Interviewer: The target is a YbhB/YbcL family Raf kinase inhibitor-like protein from Caulobacteraceae: MLEKVPAPIGRVLESVRAGMDKLVWADAAVQAPDTIVVESAAFVEDGAMSALFTADGEGVSPPLAWRGVPAGATALILVVEDADSPTPAPFVHALAYGFSPEDQALAAGALSGALGDTGDPAMGQNTYGKARYLPPDPPTGHGPHRYVFQLYALDREPDLPAAASKHQVVEALKGHVIARGRLIGVYERPG

The starting design is a 65-residue minibinder: MLSEERKKKFEEDKEKHKKSIKMLLDAVKKLVAKSKDPEKLAKIYLKGILYIIEFYDAHLLEQLQ

The two are predicted to dock like this:
Amino acid sequence: MLEKVPAPIGRVLESVRAGMDKLVWADAAVQAPDTIVVESAAFVEDGAMSALFTADGEGVSPPLAWRGVPAGATALILVVEDADSPTPAPFVHALAYGFSPEDQALAAGALSGALGDTGDPAMGQNTYGKARYLPPDPPTGHGPHRYVFQLYALDREPDLPAAASKHQVVEALKGHVIARGRLIGVYERPG
Amino acid sequence: MLSEERKKKFEEDKEKHKKSIKMLLDAVKKLVAKSKDPEKLAKIYLKGILYIIEFYDAHLLEQLQ
């Protein structure tokens, strides 16, 4: 029950949330047509995510699929953020790049080290500085958290190192996004 | 190497963290004061605050990247 944050403590911070306006998605420099469809076989838009994908379960990344990648795309970048983290800006749960610039699907666990790393995609740093999927671990009592899976299609191949920082990924996006899409999954730790 | 804009954002975020920690400590004082076993409850809640501080530290360190 009292693993990391007891419910009364989480409730104190209930109104302290990064906000959708602080997502990478909200940056004026990454605006583009919202023509890419991002889906998951495991949850619907604004739907509940299974604990399987969180610190309360195995913590593997959820399955994802996208379609509508435009012909002019030369690269894709995936950004996963918690819009409701009790921080001034969203926690980054994954940064992934190096995808083929085409419609495709990712199996559950494709973004984590739990199933081994295939190298397809390359991973940037989550907020804890690790180049892998960070499972949702929202404070008990804080309320629902929106995890926003954002896909960006670029007209230029980004020059990103292995384990790129959020700042490096954001700089690579600015001025080069030609289409984008997102999917929102919700998780709340009961308490 | 941080731009002036990023330095300003870092300092603003530090102030927000300080306010959140003050809110948590004030809440712990109130909750402990009502408790049958205040020492036990204080230990539990202060451990929760330390986890939140790690959360904030991770966010601040990320901004320095």

How does it sit?

Designer: With two helices against the target. Binder M23, L24, A27, Y45, Y51 and I52 cover the target's largely hydrophobic N-terminal stretch. Binder F55, Y56 and H59 meet the target loop from P86 to F91, while binder R6 and E62 hydrogen-bond to target H167 and T127, respectively. Every structure and binding outcome here is a computed prediction, not a measurement. Each round mutates the template, the best design so far.

Interviewer: Does F to H at position 55 favour or disfavour binding?

Designer: It is predicted to disfavour it strongly, so the template stays. In helix 2, F55 lies against target P86 and F91. Histidine keeps F91 and hydrogen-bonds to target Y128, but loses P86. A polar ring seems a poor substitute in this hydrophobic spot.

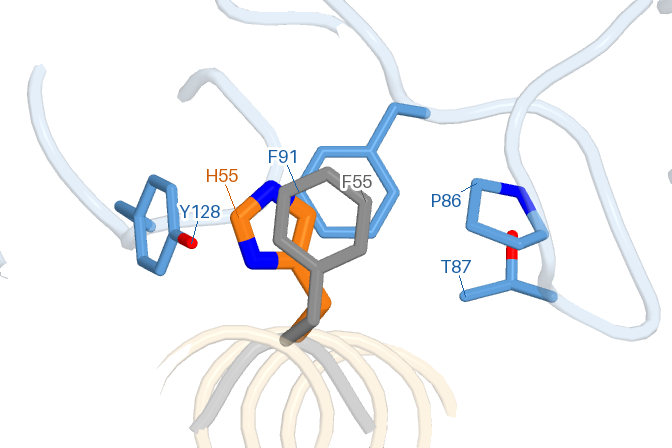
F to H at position 55 beside target P86, T87, F91 and Y128, with the old side chain gray, the new one orange and target residues blue. Each close-up shows one of several predicted models, with close polar atoms joined by dashes; a bond that most other predictions lack is treated as absent in the text.

Interviewer: How do L to A at position 31 and E to S at position 54 alter recognition?

Designer: Predicted recognition worsens, and both are dropped. L31, in helix 1, grazes target P8, which alanine no longer reaches. Position 54 only brushes target Y128 either way. Such faint contacts explain little, and either mutation could be responsible.

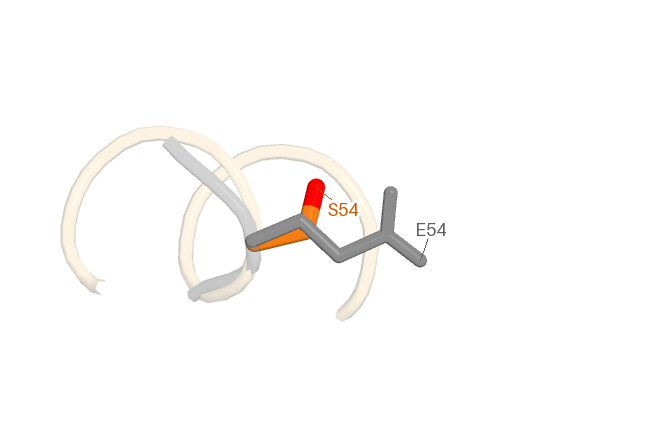
E to S at position 54, with no target residue close enough to be drawn.

Interviewer: Will the target be bound less tightly after L to F at position 31?

Designer: Yes, less tightly by prediction, so leucine stays. Phenylalanine rests on target P8 and V12, and binder H17 picks up target T87. The contacts don't explain the loss; touching more of the target is no guarantee of improvement.

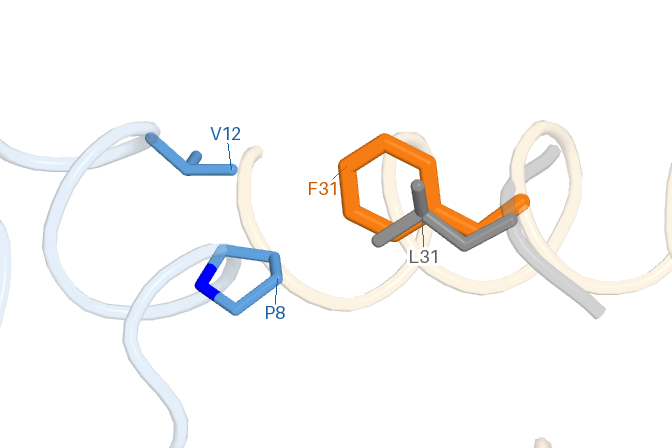
L to F at position 31, near target P8 and V12.

Interviewer: What do S to R at position 20 and Q to N at position 65 mean for engagement?

Designer: Probably stronger engagement, and this becomes the template. In helix 1, arginine leans on target V16, which serine hardly reached. At the binder's tail, N65 turns glancing contacts into hydrogen bonds, to target Q125 and, through backbone, S165. Either could supply the gain.

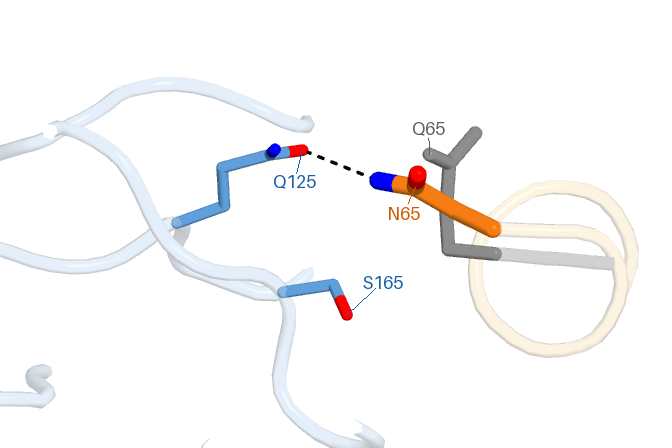
Q to N at position 65, with target Q125 and S165.

Interviewer: Do Y to Q at position 51 and Y to I at position 56 strengthen the hold?

Designer: No, predicted binding gets much weaker, with no reliable placement of the binder. Both tyrosines stay. In the template, Y51 covers target K4 and V5 and hydrogen-bonds to D137, while Y56 lies on target P86 and T87, bonding to the P86 backbone. Removing both rings and their hydroxyls may cost too much at once.

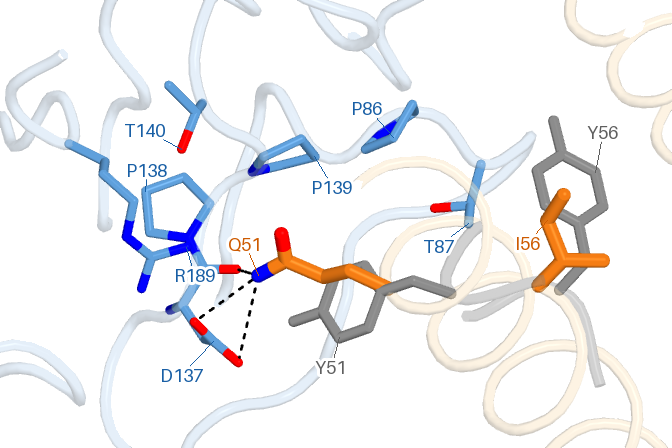
Y to Q at position 51 and Y to I at position 56, with target residues including P86, T87 and D137.

Interviewer: Could K to R at position 47, F to M at position 55 and E to K at position 62 weaken the interaction?

Designer: Yes, likely by a lot, and the template stands. The binding arrangement becomes uncertain. K47 has no lasting target contact, but F55 sits against target F91, Y128 and P139, and E62 meets target T127 and K166. A lysine beside K166 could be repelled, though the lost ring may matter as much.

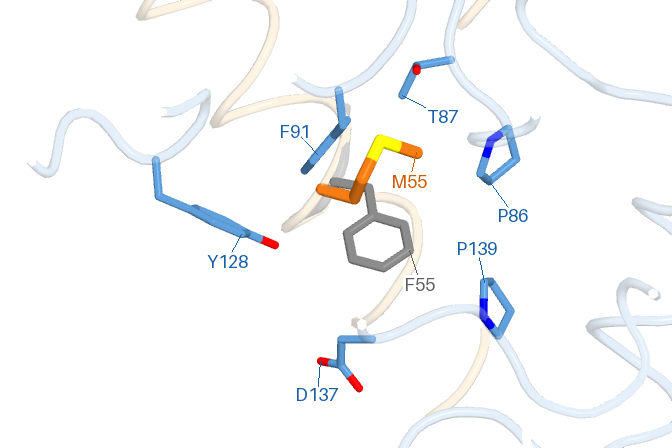
F to M at position 55, laid onto the earlier design's pose, with target residues including F91, Y128 and P139.

Interviewer: Are K to R at position 16 and Y to G at position 56 favourable or unfavourable?

Designer: Very unfavourable in the prediction, so neither is kept. Arginine meets target P88 just as lysine does. Glycine gives up Y56's contacts with target P86 and T87, and binder N65 loses its bond to target S165. I suspect the glycine, which also tends to destabilise helices, but it isn't tested alone.

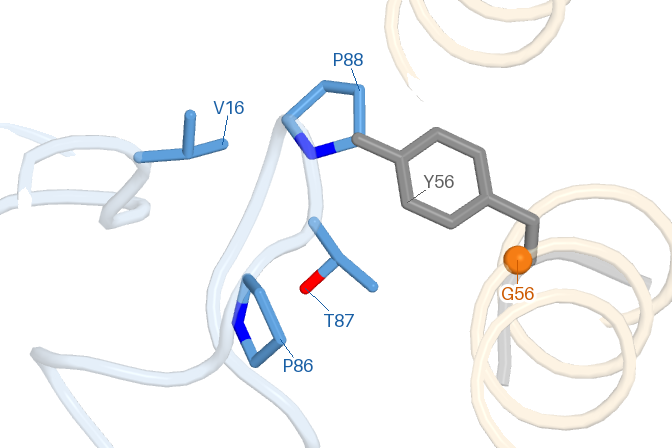
Y to G at position 56, with target V16, P86, T87 and P88.

Interviewer: How does L to F at position 24 change recognition?

Designer: Modelled recognition worsens sharply, leaving no dependable pose, and leucine remains. From helix 1, L24 nestles against target V12 and L13. Phenylalanine is hydrophobic too, so its bulk or flat shape is the likely problem.

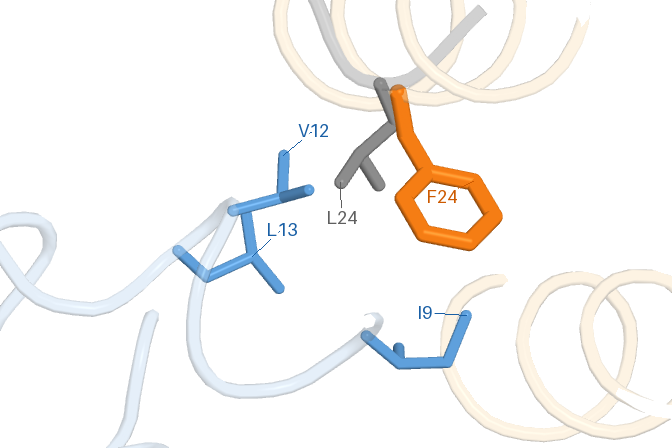
L to F at position 24, beside target I9, V12 and L13.

Interviewer: Is binding looser after H to Y at position 59?

Designer: No, it is predicted to be tighter, and Y59 joins the template. Both residues lie along target T87, P88 and A89, but the larger ring may cover that loop better. Neighbours adjust: binder F55 trades target P139 for T87, Y51 bonds to the backbone of target D137, and Y56 lets go of target P86.

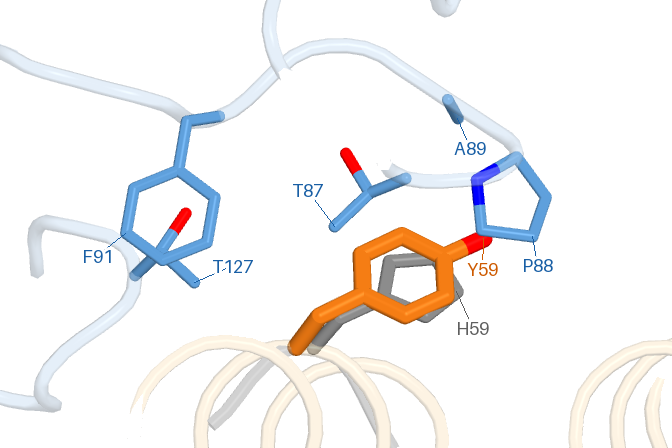
H to Y at position 59, with target residues including T87, P88 and A89.

Interviewer: What follows from L to F at position 31, Y to G at position 45 and F to M at position 55?

Designer: Probably weaker engagement, so none carries forward. F31 rests on target P8, but glycine strips away the helix 2 ring covering target P6, P8 and I9. Methionine keeps target P86 and F91 while losing S85 and T87. Thinner packing at both sites is plausible as a cause, though F31 also fared worse alone.

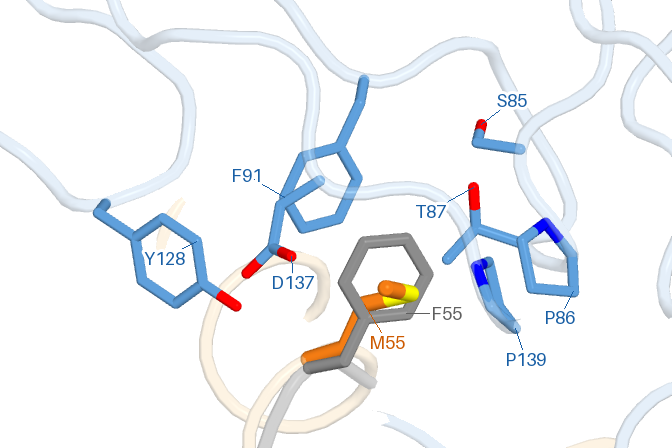
F to M at position 55, with target residues including S85, P86, T87 and F91.

Interviewer: Do M to W at position 23 and Y to V at position 45 strengthen binding?

Designer: No, computed binding falls steeply, with no trustworthy pose, and the template is unchanged. Tryptophan may crowd target V12, where flexible M23 sits, and valine may be too short to span target P6, P8 and I9. Their effects can't be separated.

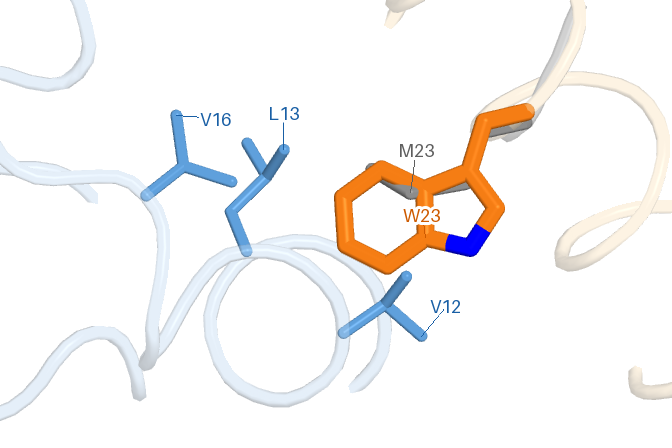
M to W at position 23, near target V12, L13 and V16.

Interviewer: Might R to S at position 6 and Y to N at position 45 weaken the interaction?

Designer: Yes, severely according to the prediction, which finds no settled placement. Both are discarded. Serine is probably too short to reach target H167 as R6 does, and polar asparagine seems ill suited to the target prolines and isoleucine under Y45.

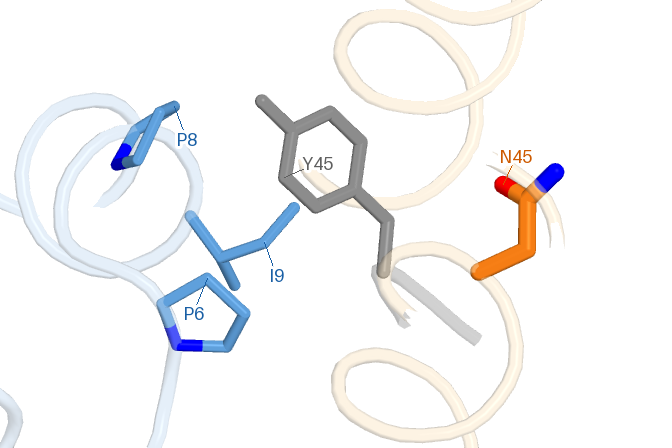
Y to N at position 45, laid onto the earlier design's pose, with target P6, P8 and I9.

Interviewer: Do K to P at position 47 and F to N at position 55 help or hinder?

Designer: They are expected to hinder binding greatly, so the template holds. Position 47 stays clear of the target, but proline can distort helix 2. N55 retains target P86 and F91 and loses S85 and T87. Binder K16, I52 and N65 also shed contacts, suggesting a wider disturbance from one or both mutations.

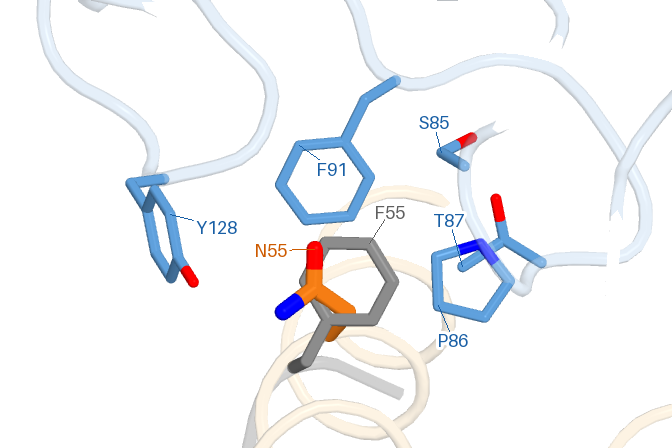
F to N at position 55, with target S85, P86, T87, F91 and Y128.

Interviewer: What happens to recognition with Y to L at position 56 and E to S at position 62?

Designer: Predicted recognition improves, giving a new template. Leucine only skims target P86 and T87, where tyrosine lay against T87 and P88. Serine still touches target T127 but loses the hydrogen bond and the contact with K166. Binder R20 now reaches target T87 and P88, perhaps using the freed space. The contacts don't clearly explain the gain, but Y56 and E62 are evidently replaceable.

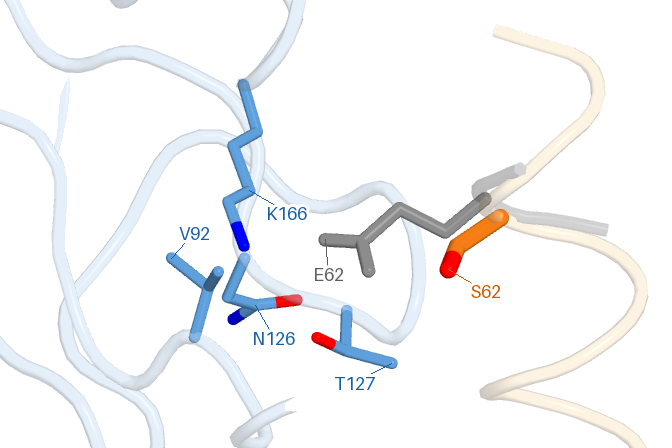
E to S at position 62, with target V92, N126, T127 and K166.

Interviewer: Is the target held less tightly after R to H at position 6?

Designer: Yes, that is the prediction, and arginine stays. R6, early in helix 1, lies against target H167 and hydrogen-bonds to it. Histidine makes no lasting contact, so reach seems to matter here.

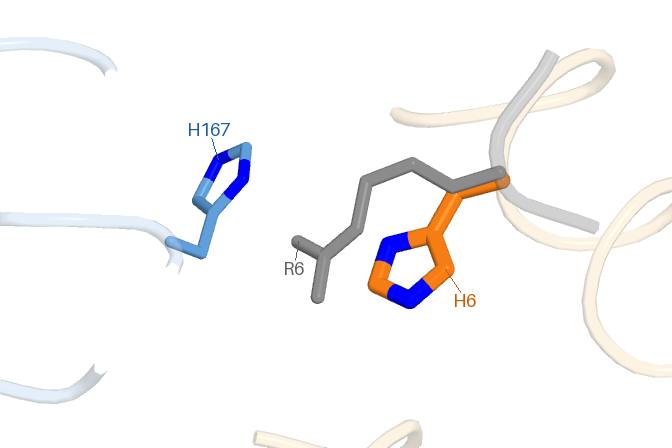
R to H at position 6, with target H167.

Interviewer: What do you expect from H to S at position 17, R to I at position 20 and L to K at position 50?

Designer: Probably stronger engagement, and all three are kept. Isoleucine gives up target T87 and P88 but stays on V16, a natural hydrophobic partner. S17 just brushes target P88, and position 50 remains off the interface. Binder M23 and Y45 regain target V12 and P8, respectively. No one mutation can take the credit.

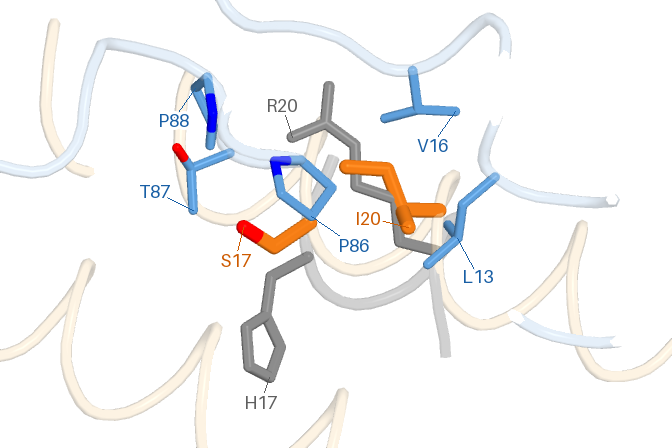
R to I at position 20 and H to S at position 17, with target L13, V16, P86, T87 and P88.

Interviewer: Which design is best overall?

Designer: That one, with a confidently modelled interface and predicted binding far better than the start. It carries S17, I20, K50, L56, Y59, S62 and N65: MLSEERKKKFEEDKEKSKKIIKMLLDAVKKLVAKSKDPEKLAKIYLKGIKYIIEFLDAYLLSQLN

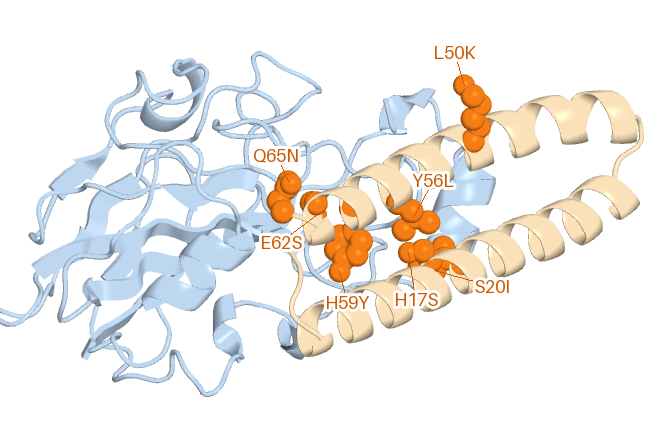
The whole final complex, with the target pale blue, the binder pale orange and side chains that differ from the start as orange spheres.

Interviewer: So what does this target want from a binder?

Designer: The predictions favour hydrophobic cover on its N-terminal stretch: binder I20, M23, L24 and A27 over target V12, L13 and V16, and binder Y45, Y51 and I52 over the residues before them. On the target's P86 to F91 loop, they favour phenylalanine at binder position 55 and tyrosine at 59, while leucine serves at 56. At the edges, they favour a long arginine at position 6 for target H167 and hydrogen bonding from binder N65 to target Q125 and S165, with serine sufficient at 62.

They disfavour phenylalanine at binder position 24 or 31, and histidine at 6 or 55. Shrinking Y45, other replacements for F55, tryptophan at 23, lysine at 62, and glycine or proline in helix 2 also look risky, though those appear only alongside other mutations.